A binder for this site on the gamma subunit of glutaconyl-CoA decarboxylase had two kinds of chemistry to deal with: an exposed strand edge offering backbone hydrogen bonds, and a largely nonpolar surface of strands and methionine-bearing loops, dotted with lysines.

Target sequence: MSKYIIKVNGNPYEVEVQEIGGPGAPMAPVAVKPKGKASAQAGKAAQPAQPVVASAGDVAAPMPGTVLKVKVTAGETVKKGQVLLILEAMKMENEIVAPSDGKVAALNVEAGKSVSAGEVMVTIA

Starting minibinder, 85 residues with a short strand and three helices: SNYYHEDAYDILKEMAEIIEKYKKEGKLSKEDREKMEELRILGNIAIKLLEELLKKGEVEEVDGKIYIRQFKNLVKRIEKILKNN

All structures were predicted, and each verdict on binding came from scoring them, not from measurement. Each design was compared with its parent, the best design up to that point.

The first design had aspartate in place of Leu50, a helix 2 residue that rested against target Val8. Predicted affinity was lower, and the change was dropped. No reliable pose emerged, so the new contacts were unknown, but a carboxylate would plausibly be a poor partner for valine.

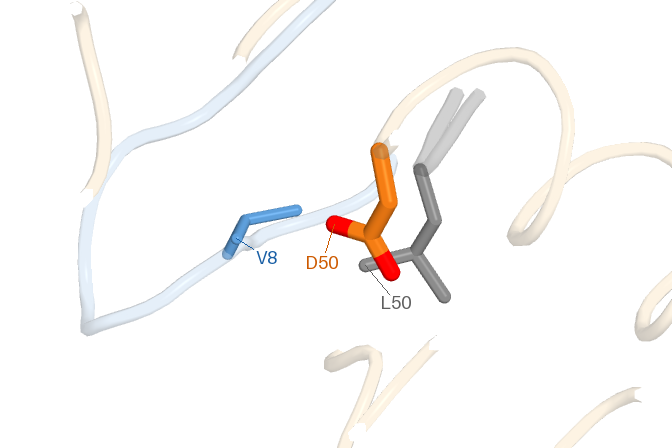
Aspartate in place of Leu50 near target Val8, with the old side chain gray, the new one orange and target residues blue. Dashes in these pictures mark polar contacts in a single prediction; the description keeps to bonds found in a majority of the models.

In helix 3, methionine was put in place of Gln70, which touched target Met92. This was predicted to strengthen binding greatly, and the design became the parent. Met70 kept that contact and also reached target Met63, Ala89, Met90 and Asn94. A flexible, nonpolar chain probably fitted this methionine-rich patch better than a polar amide.

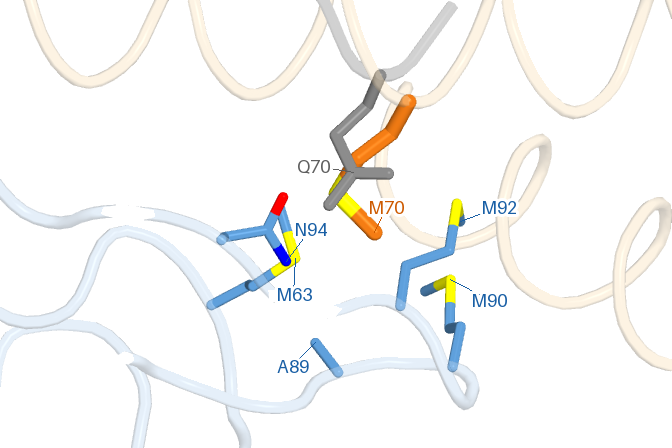
Methionine in place of Gln70, with target Met63, Ala89, Met90, Met92 and Asn94.

The same helix next received phenylalanine in place of Asp63, which lay against target Pro62. Predicted affinity was higher, and the change was carried forward. The ring touched target Val8 and Asn9 as well as Pro62, likely covering surface between strand and loop that the short, charged aspartate could not.

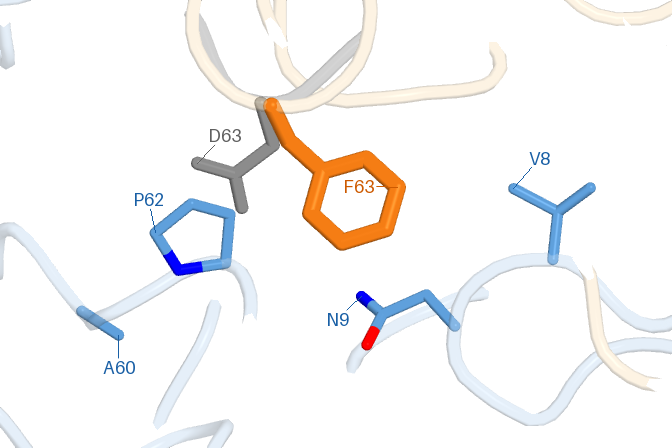
Phenylalanine in place of Asp63, with target Val8, Asn9, Ala60 and Pro62.

Leucine was tried in place of Arg69, which hydrogen-bonded from helix 3 to the backbone of target Glu93. The design was about level with the parent by the score, so arginine stayed. Leucine found no consistent partner, suggesting that the hydrogen bond had added little, perhaps because water could replace it.

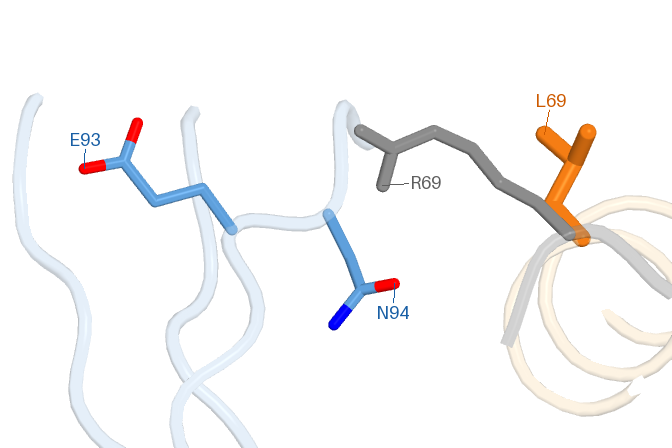
Leucine in place of Arg69, with target Glu93 and Asn94.

Another design carried lysine in place of Leu53, a helix 2 residue in contact with target Val8 and Tyr13. It was expected to be a weaker binder and was set aside. Lysine kept both contacts and hydrogen-bonded to Tyr13, but binder Phe63 lost target Val8 and Asn9, while binder Leu49 traded target Val15 for Val8. The new bond apparently did not repay having a charge amid nonpolar packing.

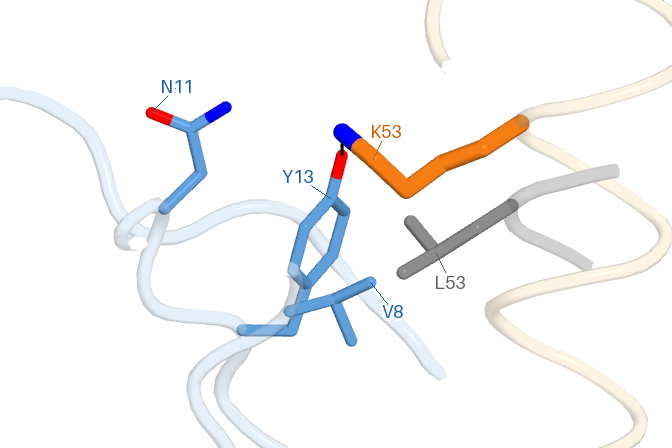
Lysine in place of Leu53, with target Val8, Asn11 and Tyr13.

In helix 1, valine went in place of Leu12, which leaned on target Met90. Predicted affinity was far lower, and leucine was retained. Valine still touched Met90, so the contacts did not explain the loss. Its shorter reach and poorer helix-forming tendency may both have contributed.

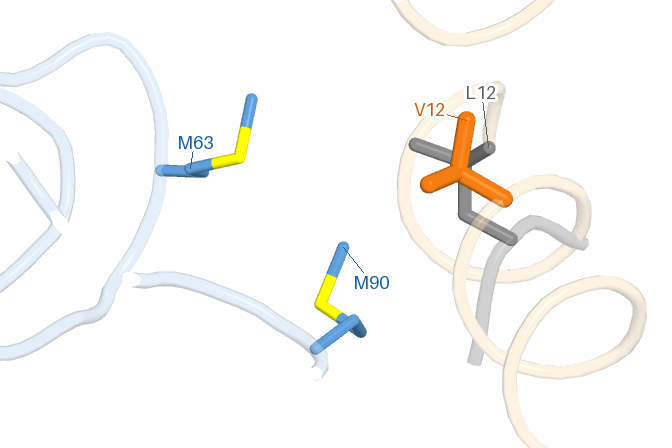
Valine in place of Leu12, with target Met63 and Met90.

Farther along helix 1, arginine in place of Glu20 reversed the charge of a residue that formed a salt bridge with target Lys91. Predicted affinity was essentially unchanged, and the parent stood. Arginine made no lasting target contact, and binder Leu49 lost target Val32. The bridge was probably worth little, as is common for ion pairs in water.

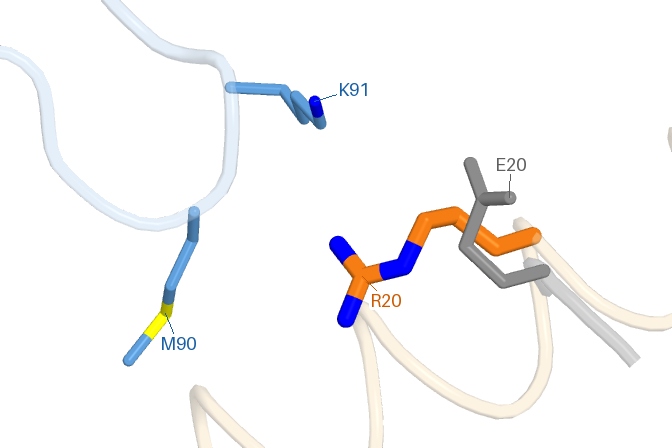
Arginine in place of Glu20, with target Met90 and Lys91.

At the start of helix 1, aspartate was put in place of Ala8, whose backbone hydrogen-bonded to that of target Lys7. The change was expected to reduce affinity sharply and was not kept. The binder could not be placed with confidence, leaving the cause uncertain. A larger, charged group may have been hard to accommodate beside the paired backbones.

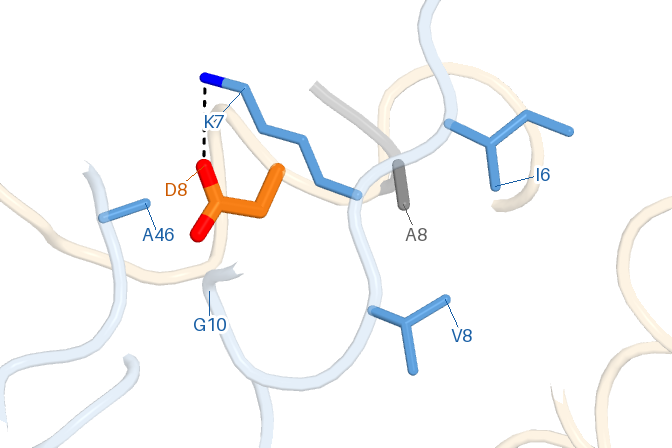
Aspartate in place of Ala8, with target Ile6, Lys7, Val8 and Gly10.

The neighboring strand position was given tryptophan in place of Asp7, which lay against target Lys7. By the score this design was far inferior, and it was discarded. The binder shifted, with tryptophan meeting target Tyr13. Binder Tyr3 lost target Lys3, and binder Tyr4 lost both its contact with target Tyr4 and its backbone bond to target Ile5. The bulky ring seemed to find its new partner at the expense of strand pairing.

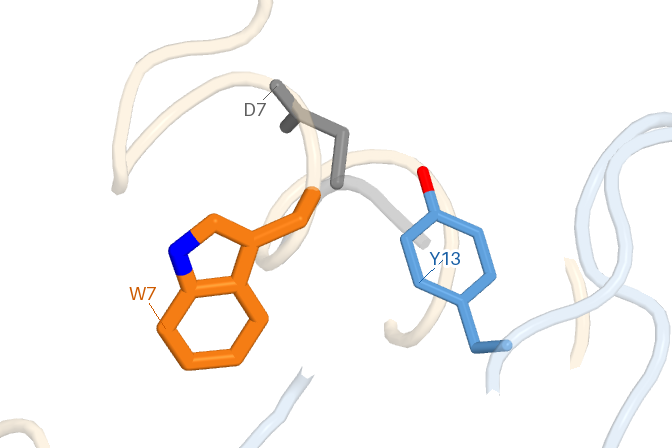
Tryptophan in place of Asp7 near target Tyr13, with the old binder laid onto the new pose.

Alanine was then tried in place of Tyr9, whose ring extended from helix 1 to target Met63, Pro64 and Met90. This was predicted to weaken binding greatly, so tyrosine stayed. Alanine only grazed Met90, and binder Ala16 lost contact with that residue too. Removing the ring likely left the nonpolar faces of both loops poorly covered.

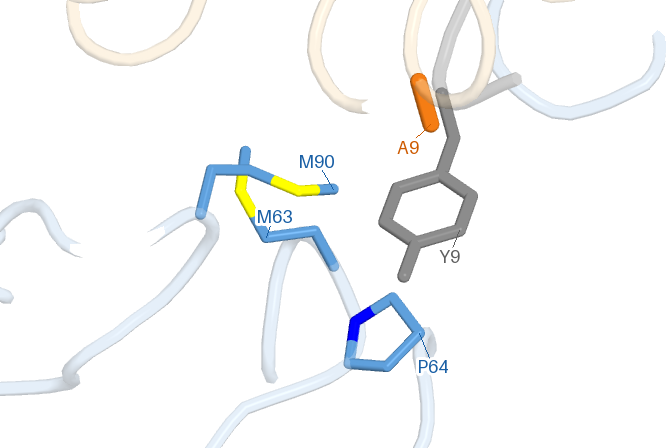
Alanine in place of Tyr9, with target Met63, Pro64 and Met90.

Two helical turns away, phenylalanine went in place of Ala16, which touched target Met90. The design was expected to be a stronger binder and became the parent. Phe16 lay against both Met90 and Lys91 of the target, presumably burying surface beyond the reach of a methyl group.

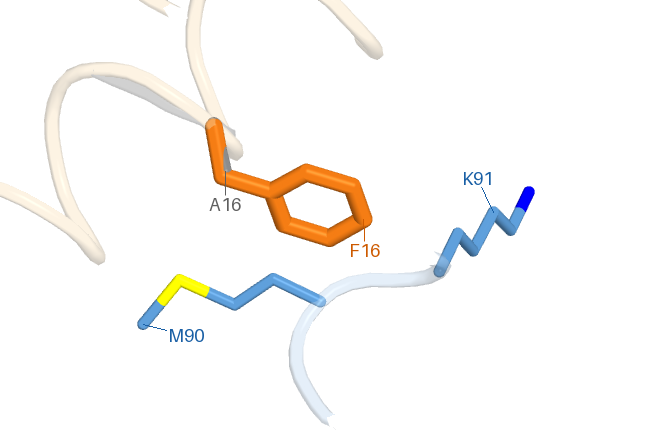
Phenylalanine in place of Ala16, with target Met90 and Lys91.

The next design had glutamate in place of Tyr67, a helix 3 residue that contacted target Pro62 and Met63 and hydrogen-bonded to the Pro62 backbone. Predicted affinity was much lower, and the change was dropped. Glutamate retained only Met63. It offered neither a broad ring nor a donor for a backbone carbonyl, and either lack could have mattered.

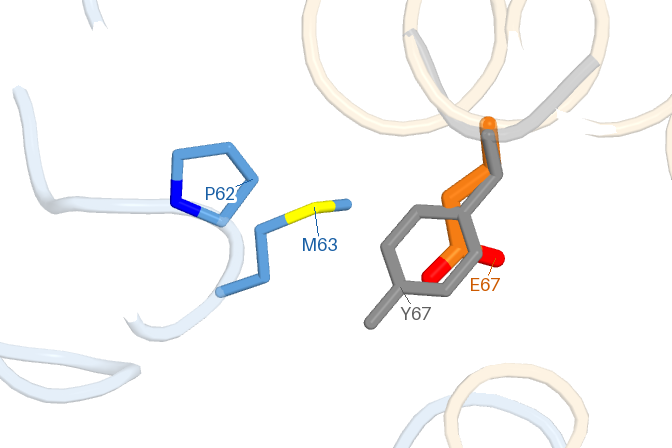
Glutamate in place of Tyr67, with target Pro62 and Met63.

Back in helix 1, arginine was put in place of Lys13, which just brushed target Met90. The change was expected to leave affinity about the same and was not adopted. Arginine made equally faint contact, consistent with one long cation standing in for another at the margin of the interface.

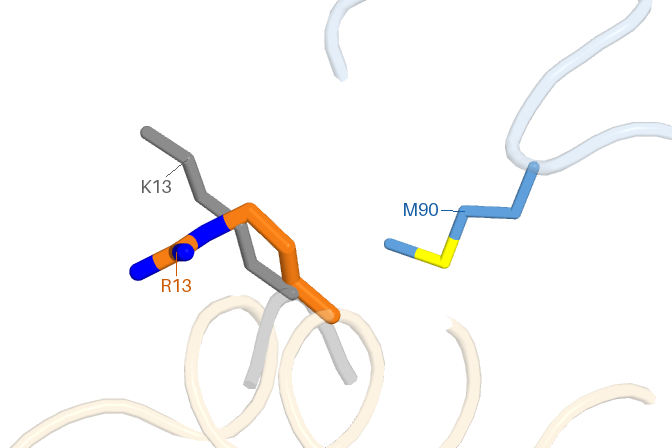
Arginine in place of Lys13, with target Met90.

Helix 3 was given glutamate in place of Val62, which scarcely reached target Val97. The score hardly distinguished this design from the parent, which was kept. Glutamate rested against Val97, while neighboring binder Glu61 lost its salt bridge to target Lys80. The two effects may have cancelled, or both may have been small.

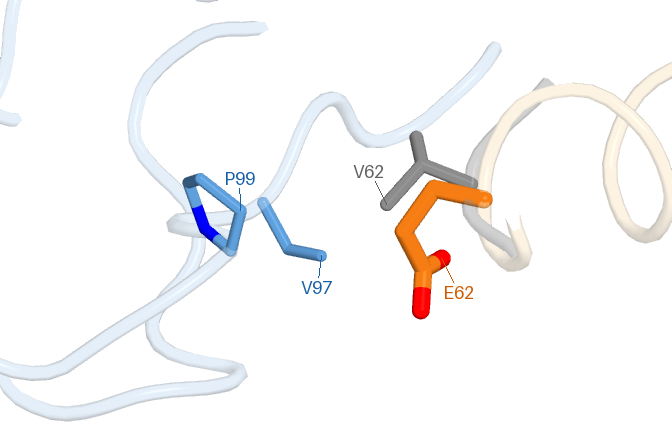
Glutamate in place of Val62, with target Val97 and Pro99.

Arginine was tried in place of Leu50, which still sat against target Val8. The design was inferior by the score, and leucine remained. Arginine made only glancing contact with Val8, and binder Phe63 moved from target Val8 and Asn9 to Ala60 and Ala61. Together with the aspartate result, this suggested that the position suited a nonpolar side chain better than a charge of either sign.

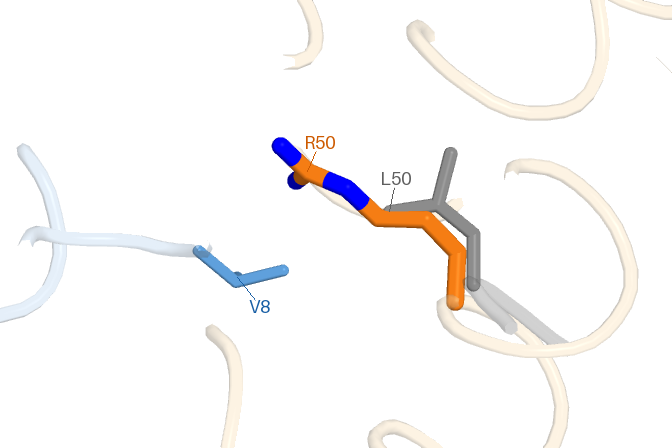
Arginine in place of Leu50, with target Val8.

Phenylalanine went in place of Met70, which nestled among target Met63, Ala89, Met90, Met92 and Asn94. This was expected to reduce affinity, so methionine was kept. The ring touched the same residues, although binder Ile66 lost target Asn94. Nonpolar character alone was apparently not enough, and a rigid ring may have conformed to the patch less well.

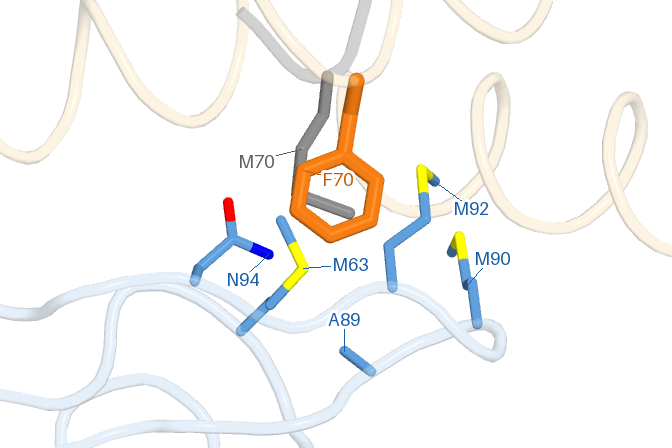
Phenylalanine in place of Met70, with target Met63, Ala89, Met90, Met92 and Asn94.

In helix 2, proline was put in place of Arg40, which hydrogen-bonded to the backbone of target Gly24. Predicted affinity was about the same, and the parent was retained. Proline touched target Met27 instead. Contacts with this probably flexible stretch may have counted for little, though they did not explain why the helix tolerated proline.

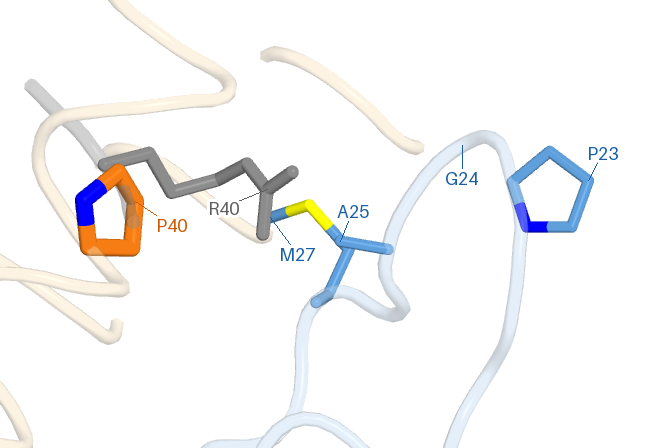
Proline in place of Arg40, with target Pro23, Gly24, Ala25 and Met27.

The best design overall combined methionine in place of Gln70, phenylalanine in place of Asp63 and phenylalanine in place of Ala16. Its predicted affinity was far higher than that of the start, and its interface was modelled with confidence.

Its sequence: SNYYHEDAYDILKEMFEIIEKYKKEGKLSKEDREKMEELRILGNIAIKLLEELLKKGEVEEVFGKIYIRMFKNLVKRIEKILKNN

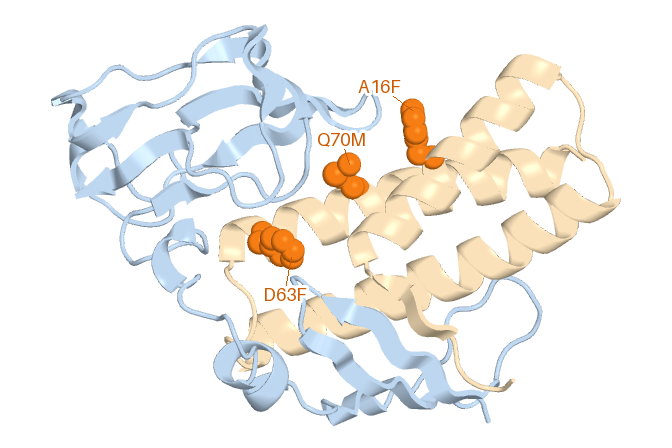
The whole final complex, with the target pale blue, the binder pale orange and the side chains that differ from the start as orange spheres.

Taken together, the predictions favored a binder that paired its backbone, through Tyr4, Glu6 and Ala8, with target Ile5 and Lys7, and covered the adjoining surface with well-fitted nonpolar side chains. Around target Met63 and Met90, they favored flexible methionine at binder position 70, aromatic rings at 9 and 16, and leucine at 12. Around target Val8, Tyr13 and Pro62, they favored leucines at binder positions 50 and 53, phenylalanine at 63, and tyrosine, with its ring and hydrogen bond, at 67.

Binder positions 13, 20, 40, 62 and 69 each tolerated the one change tried, even when a salt bridge or hydrogen bond was lost. The things to avoid, by these predictions, were charges in the nonpolar patches, smaller side chains at 9 and 12, a rigid ring at 70, and tryptophan at 7 or aspartate at 8 beside the paired strands.